Side-chain preferences of an antibody Fv modelled against a transposase domain

The target is a bacterial protein annotated as containing a putative transposase helix-turn-helix domain, and the sequence used here may be only one domain of it. The site is mostly helical, with adjoining loops, and mixes aromatic and methionine side chains with polar and basic ones.

Target sequence: MIRAKKVRLRPTEEQEKQLWQSAGTARWIFNWTLKMQEMNHRFSGKFIANNNLRKHITKMKKRPKYAWLNHVSNNIAKQAVKDACDVYKKWFDGQKSFKG

Starting Fv sequence: VH: QVQLQQSDAELVKPGASVKISCKASGYTFTSYNIHWAKQKPEQGLEWIGYIDPKRGSTKYNEKFKGKATLTADKSSSTAYMQLNSLTSEDSAVYFCKRTSSPHWGQGTTLTVSS VL: DIQMTQSPASLSVSVGETVTITCRASENVDYSLAWYQQKQGKSPQLLVYALGLRSDGVPSRFSGSGSGTQYSLKINSLQSEDFGSYYCQHSSSRDMTFGGGTRLEIK

Here is the predicted structure of the unmutated complex.
């Protein structure tokens, strides 16, 4: 899970605001990725590789409805997707081991 | 690969019962629920219910309680649906489907005829 | 129980046209929705699901969209092999609910 971190940058209220906006967007991308993994498993039984989901986000960013996703750098978005995929993969692998 | 093979078409008389099978292969049978659906000619799909093959527990669409009985045999990796007190309204194609899979059984046509 | 209302019930269209089929849920289904194609005499086949994820082998002319209670399947530049029936389906961990279907016929 990605968590916002409080950064001590006294001269820049704008930097603090940008950090909180980025953390909120990164958290959304993380949760969205978990949801997409869950839905893909529910309908197809498979795991989606993180690079495929990152391509989907890149396409979404081009649409007006999702333009706010550009509040984070590409690196932060990439890491949020990877972190969520890693979390889900542990659950996915555990289900195989536990269920058979 | 995941495969669900259903039993052959059935022609039966009103009032009788029928038992349709769905044999699973390509995965661990007890790890996934099996759903059943009904489709009358030129009509939509209706969900009947599911069975958890590991526990034997079931859930039914209220419309099919008393009509359908779902069972599973772990040793043969086969799910069964029994339909009771058949009428012409039960004439349909019946499908089985595994959860967490895009695959369906091929369907079993039931014709109830006097 | 969630009700799925699908429209239209049928369409008569020509090859090359673009069609949109809609599915409305009685409550928020949070992207837990899929679209199936069914050819006469065959089992349903998964097309698209969630936020437009396509099943393997499904052409890019099929796209899904929507959120909350309203979802759509769009077929661009319809091909002759696209005629048949289409169903939306909501799936929870325990239940399945189908829309009433849309029969797509050649004009």
């Amino acid at each position: 899970m990605i968590r916002a971190k409080k950064v001590r940058l006294r001269p820049t209220e704008e930097q603090e605001k940008q950090l909180w906006q980025s953390a909120g967007t990164a958290r959304w991308i993380f949760n969205w990725t978990l949801k997409m993994q869950e839905m893909n498993h529910r309908f197809s039984g498979k795991f989606i590789a993180n690079n495929n989901l990152r391509k989907h986000i890149t396409k979404m960013k081009k649409r007006p409805k999702y333009a706010w996703l550009n509040h984070v750098s590409n690196n932060i978005a990439k890491q949020a997707v990877k972190d969520a995929c890693d979390v889900y993969k542990k659950w996915f692998d555990g289900q195989k081991s536990f269920k058979g | 690969q995941v495969q669900l093979q259903q039993s052959d078409a059935e022609l039966v008389k009103p009032g009788a019962s029928v038992k349709i099978s769905c044999k699973a292969s390509g995965y661990t049978f007890t790890s996934y629920n099996i759903h059943w659906a009904k489709q009358k000619p030129e009509q939509g799909l209706e969900w009947i219910g599911y069975i958890d093959p590991k526990r034997g527990s079931t859930k039914y669409n209220e419309k099919f309680k008393g009509k359908a009985t779902l069972t599973a045999d772990k040793s043969s990796s086969t799910a069964y649906m029994q339909l009771n007190s058949l009428t012409s309204e039960d004439s349909a194609v019946y499908f089985c489907k595994r959860t967490s899979s895009p695959h369906w059984g091929q369907g079993t046509t039931l014709t109830v005829s006097s | 129980d969630i009700q799925m209302t699908q429209s239209p019930a049928s369409l008569s269209v020509s090859v090359g046209e673009t069609v949109t089929i809609t599915c409305r849920a009685s409550e928020n289904v949070d992207y837990s929705l899929a679209w199936y194609q069914q050819k006469q005499g065959k089992s349903p086949q998964l097309l698209v699901y969630a936020l437009g994820l396509r099943s393997d082998g499904v052409p890019s002319r099929f796209s899904g969209s929507g959120s909350g209670t309203q979802y759509s399947l769009k077929i661009n530049s319809l091909q002759s092999e696209d005629f048949g029936s289409y169903y939306c389906q909501h799936s929870s961990s325990r239940d399945m609910t189908f829309g009433g279907g849309t029969r797509l016929e050649i004009k």

All structures and outcomes described here are computational predictions, untested by experiment. Binder residues are marked HC (heavy chain) or LC (light chain), and unmarked residues belong to the target. Numbering runs sequentially along each chain and follows no antibody scheme. Each design is compared with the parent sequence, the best one so far, and its swaps are carried forward only if it improves on that parent.

The LC Tyr49Gly/Asp56Gly design has a predicted affinity similar to that of the starting sequence. Framework residue LC Tyr49 hydrogen-bonds to Asn40 and lies against Phe43, while LC Asp56 forms a salt bridge with Lys46. The glycines give up nearly all of this, but the Fv shifts and finds contacts with His41, His56 and Met60 that may compensate.

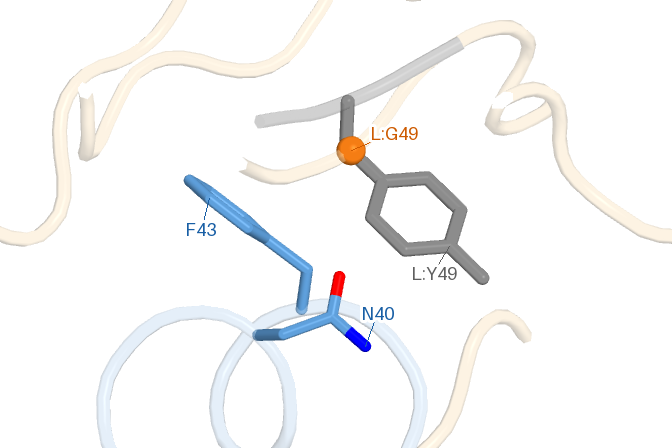
LC Tyr49Gly near Asn40 and Phe43, with the parent overlaid on the new pose, the old side chain gray, the new one orange and target residues blue. Throughout, dashed lines are the polar contacts of just the one model drawn; the description keeps to bonds found in a majority of the models.

The HC Pro102Lys/LC Ser91Gly design probably binds far less strongly. In the parent, HC Pro102 rests on Ser44, and LC Ser91 touches Phe43 and makes a backbone hydrogen bond to Arg42. The variant cannot be placed reliably on the target, and neither swap can be blamed alone.

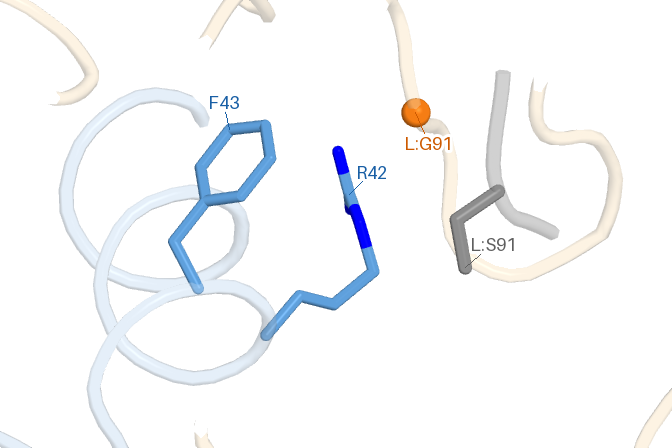
LC Ser91Gly with target Arg42 and Phe43.

The modelled binding of HC Thr28Val/LC Asp30Asn is judged better, and this becomes the parent sequence. HC position 28 makes no lasting contact in either form. LC Asn30 gives up the aspartate's salt bridge with Lys35 and only grazes Met36 and Met39. As the Fv moves, LC Tyr49 leaves Asn40, while new hydrogen bonds join HC Ser100 to His41 and LC Tyr31 to His56. The gain may come from this repositioning.

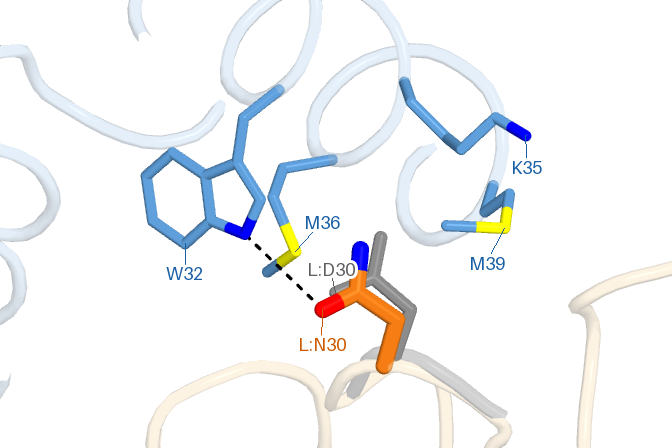
LC Asp30Asn near Trp32, Lys35, Met36 and Met39, with the parent overlaid on the new pose.

Prediction places LC Ala50Trp level with the parent sequence. The tryptophan keeps the alanine's contact and backbone hydrogen bond with Asn40 and also reaches Met36, Ile48, Asn52, Leu53 and His56. However, neighbouring LC Leu51 loses Met36 and Leu53, so the ring appears partly to take over surface already covered.

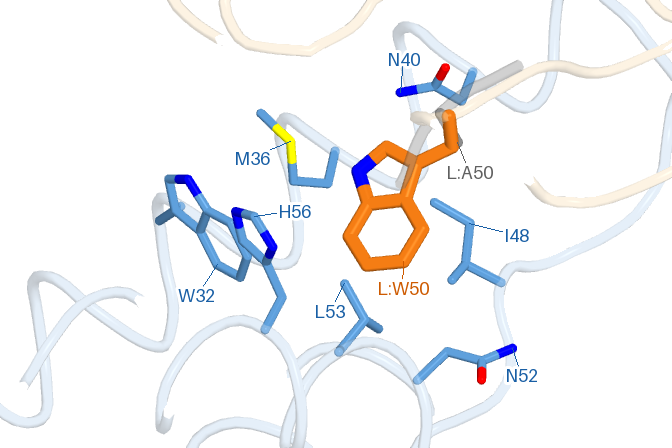
LC Ala50Trp among target Met36, Asn40, Ile48, Asn52, Leu53 and His56.

For HC Lys97Tyr/LC Gln89Trp, predicted affinity is lower. HC Lys97 brushes Arg42 and Phe43, whereas the tyrosine has no stable partner, and LC Trp89 meets Phe43 as the glutamine does. Despite new bonds near the target's C terminus, those from HC Ser100 to His41 and LC Ala50 to Asn40 disappear. Added bulk near Phe43 may disturb the fit.

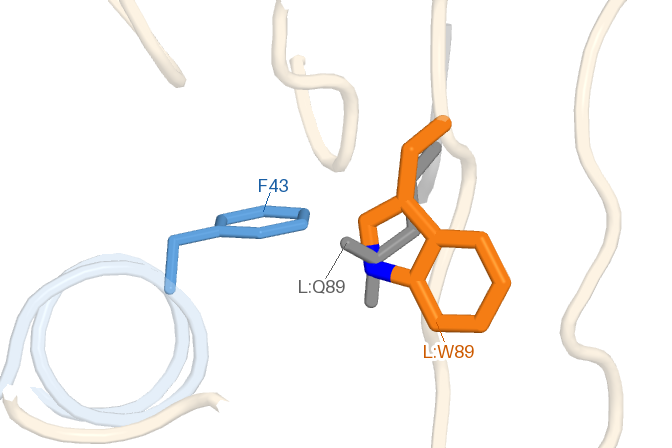
LC Gln89Trp beside target Phe43.

The HC Ser100Asn/LC Ser32Lys design is expected to bind about as strongly as its parent. HC Ser100 bonds to His41 and, backbone to backbone, to Arg42; the asparagine concentrates on His41, bonding to both its side chain and its backbone. LC Lys32 keeps the contact with Met39 but brings a positive charge close to Arg42. The pose changes, LC Tyr31 leaves His56, and gains and losses seem to cancel.

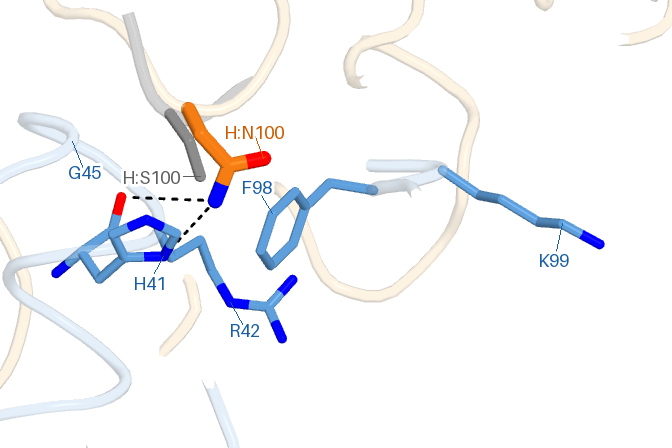
HC Ser100Asn with target His41, Arg42, Gly45, Phe98 and Lys99.

The computed binding of HC Ser101Gly/LC Ser91Gly is worse. HC Gly101 gains a backbone bond to Arg42 where the serine only skims the surface, but HC Ser100 loses its bonds to His41 and Arg42. LC Gly91 keeps its backbone bond to Arg42 while losing the serine's bond to the Met39 backbone and its packing against Arg42 and Phe43. Both lost contacts and looser loops could contribute.

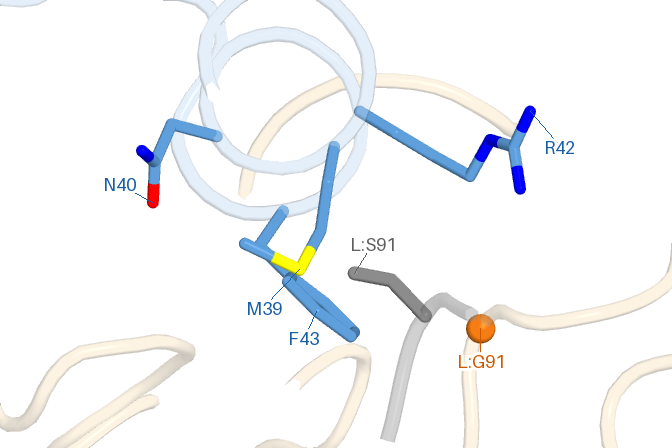
LC Ser91Gly with target Met39, Asn40, Arg42 and Phe43.

Modelling puts HC Pro102Leu/LC Ser32Ala below the parent sequence. The swapped positions keep their partners, Ser44 and Met39 respectively, so their own contacts do not explain the decline. Elsewhere LC Leu46 leaves Ser44 and LC Ala50 leaves Asn40. Removing the proline's backbone constraint may alter how the loop sits.

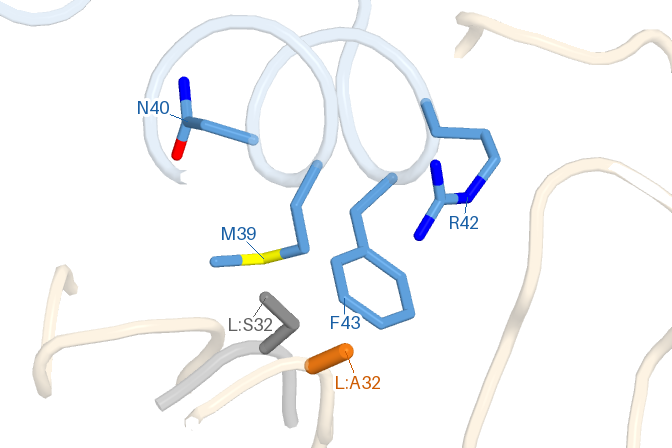
LC Ser32Ala near target Met39, Asn40, Arg42 and Phe43.

The LC Leu33Ile/Ser91Asp design has lower predicted affinity. LC position 33 is marginal to the interface in either form. LC Asp91 stays against Arg42 and Phe43, but loses the serine's bond to the Met39 backbone and forms no salt bridge. The Fv shifts, breaking its hydrogen bonds to His41 and His56. A partly buried carboxylate without a charge partner is one plausible cost.

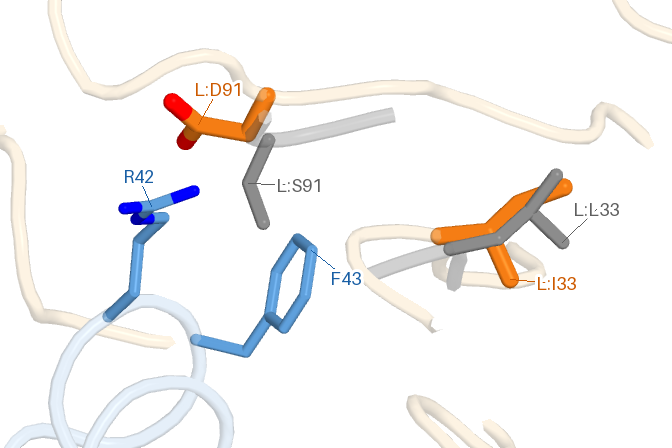
LC Leu33Ile/Ser91Asp near Arg42 and Phe43, with the parent overlaid on the new pose.

The HC Thr99Ser/LC Leu53Met design is predicted to bind about as strongly as the parent. HC Ser99 bonds to the Phe98 backbone and rests on Gly100, in a region the threonine scarcely reaches. LC Met53 keeps the leucine's contact with Ile48 but loses Asn52. Closer engagement of the target's C terminus brings no evident net benefit here.

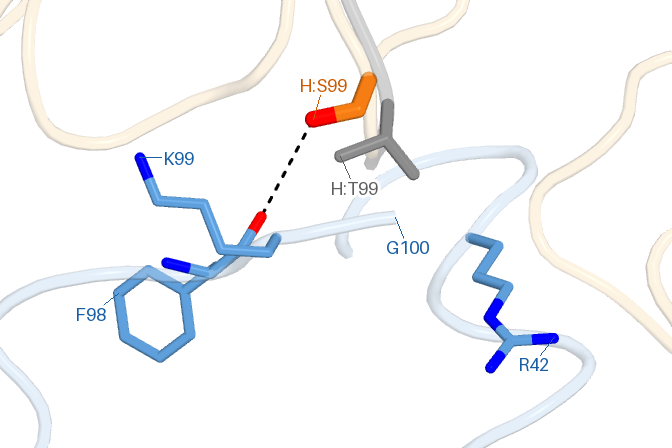
HC Thr99Ser with target Arg42, Phe98, Lys99 and Gly100.

The modelled binding of HC Tyr32Trp/Lys97Tyr is judged far worse. In the parent, HC Tyr32 lies against Lys99, and HC Lys97 sits at the edge of Arg42 and Phe43. The variant yields no dependable complex, so contacts cannot explain the loss. HC Lys97Tyr has now appeared in two poorer designs, though never alone.

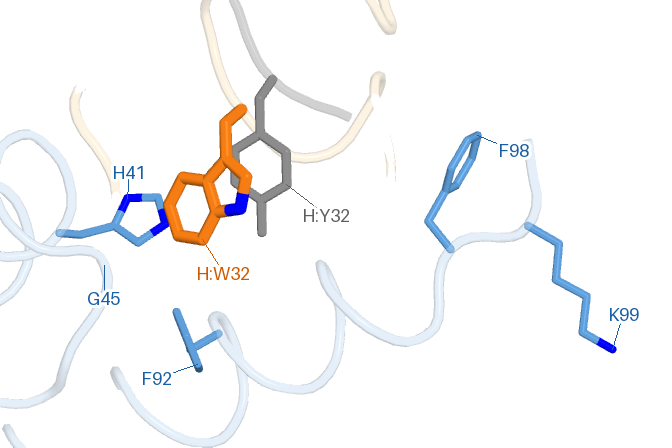
HC Tyr32Trp with target His41, Gly45, Phe92, Phe98 and Lys99.

Prediction ranks LC Leu51Phe alongside the parent sequence. The phenylalanine retains the leucine's contacts with Met36, Leu53 and His56 and adds Trp32. This patch apparently has room for a larger hydrophobic group at this position but offers little in return.

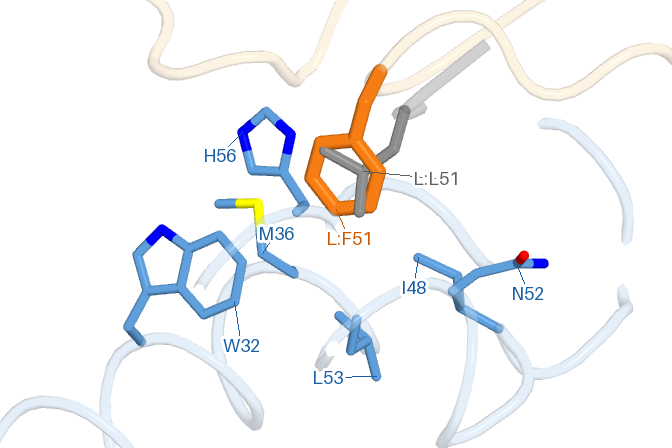
LC Leu51Phe among target Trp32, Met36, Leu53 and His56.

With LC Tyr31Trp, predicted affinity is higher, and the swap joins the parent sequence. Like the tyrosine, the tryptophan lies against Trp32, Met36 and His56 and hydrogen-bonds to His56, but it also extends to Met60 and Tyr66. Since this swap stands alone, the gain belongs to it. The indole probably helps by covering more nonpolar surface while still offering a hydrogen-bond donor.

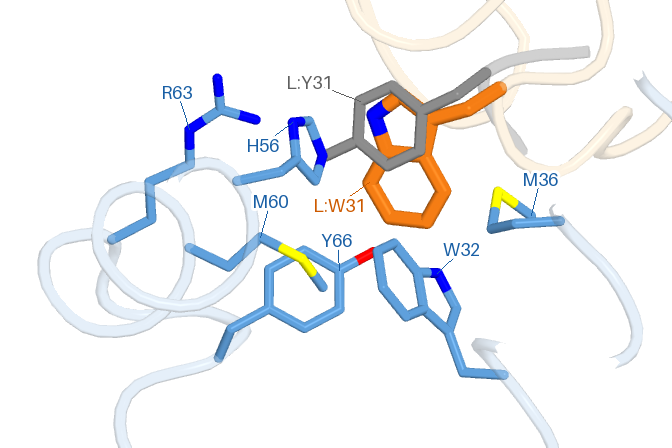
LC Tyr31Trp among target Trp32, Met36, His56, Met60, Arg63 and Tyr66.

The HC Ser100Asn/LC Leu51Asp design is expected to bind more strongly, and both swaps are kept. HC Asn100 again trades the serine's backbone bond with Arg42 for a fuller hold on His41. LC Asp51 exchanges the leucine's packing against Trp32, Leu53 and His56 for contact with Met36, hydrogen bonds to His56 and a salt bridge with Arg63. In the shifted pose, LC Tyr49 regains Asn40, while LC Trp31 no longer lies against His56 or Met60. An acid plausibly suits this basic edge of the site, although neither swap is tested alone.

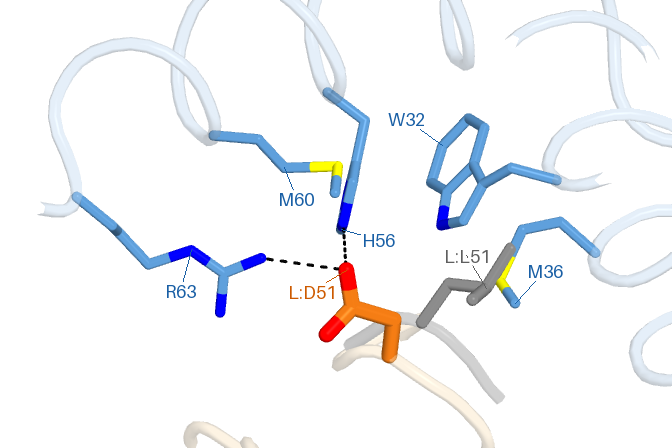
LC Leu51Asp near Trp32, Met36, His56, Met60 and Arg63, with the parent overlaid on the new pose.

The computed binding of HC Thr99Glu/LC Ser91Asp is roughly equivalent to that of the new parent. HC Thr99 has no regular partner, and LC Ser91 meets Arg42 through a backbone bond; both acids now form salt bridges with Arg42, and contact with Phe43 persists. Meanwhile LC Asp51 loses its Arg63 bridge and a His56 bond, turning to Trp32 and Tyr66. Charge pairing gained in one place seems to be offset in another.

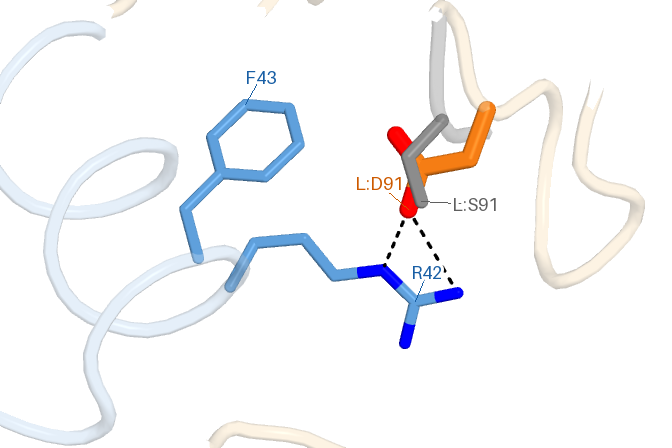
LC Ser91Asp beside target Arg42 and Phe43.

Modelling places LC Trp31Gly/Ser55Asn below the parent sequence. The glycine abandons the tryptophan's packing against Trp32 and Met36, and as the Fv moves, LC Ala50 and LC Asp51 also leave Met36. LC Asn55 adds a hydrogen bond to Lys46 that the serine lacks, but this probably cannot repay the loss of the ring.

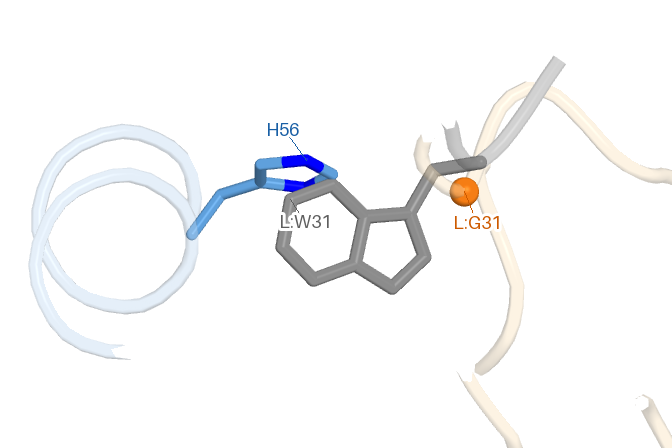
LC Trp31Gly near His56, with the parent overlaid on the new pose.

The LC Leu53Lys/Ser92Phe design has far lower predicted affinity. LC Leu53 rests on Met36, whereas the lysine merely grazes Asn40, and LC position 92 hardly reaches Arg42 in either form. Replacing a hydrophobic contact with a positive charge near a basic target may be costly, but the contacts do not account for so large a fall.

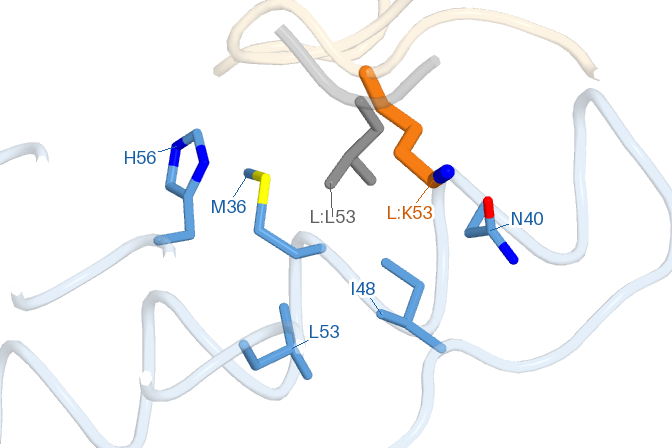
LC Leu53Lys with target Met36, Asn40, Ile48, Leu53 and His56.

The best design overall carries HC Thr28Val/Ser100Asn and LC Asp30Asn/Tyr31Trp/Leu51Asp. It is predicted to bind far better than the starting Fv, and its interface is modelled with confidence.

Final Fv sequence: VH: QVQLQQSDAELVKPGASVKISCKASGYVFTSYNIHWAKQKPEQGLEWIGYIDPKRGSTKYNEKFKGKATLTADKSSSTAYMQLNSLTSEDSAVYFCKRTNSPHWGQGTTLTVSS VL: DIQMTQSPASLSVSVGETVTITCRASENVNWSLAWYQQKQGKSPQLLVYADGLRSDGVPSRFSGSGSGTQYSLKINSLQSEDFGSYYCQHSSSRDMTFGGGTRLEIK

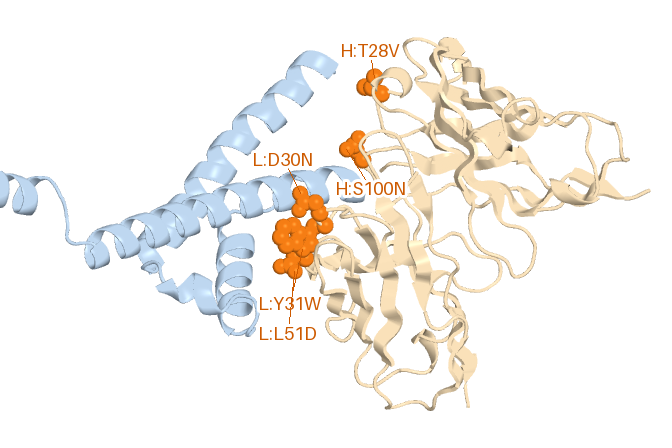
The final complex, with the target pale blue, the binder pale orange and side chains that differ from the start as orange spheres.

The predictions favor a binder whose light chain covers the nonpolar surface around Trp32, Met36 and Phe43, with polar partners at its borders. The clearest preference is for tryptophan at LC 31. Aspartate at LC 51, facing His56 and Arg63, and asparagine at HC 100, facing His41, are favored as a pair, as are LC Asn30 and HC Val28. On the evidence of paired swaps, LC 53 is best kept hydrophobic, HC 102 as proline against Ser44, and LC 91 as serine against Arg42 and Phe43, although aspartate is tolerated there in a design where it pairs with Arg42.

Larger rings at LC 50 or LC 51 add contacts without predicted benefit. The predictions disfavor designs with glycine at LC 31 or LC 91, lysine at LC 53 or tyrosine at HC 97, though each of these is seen only alongside another swap.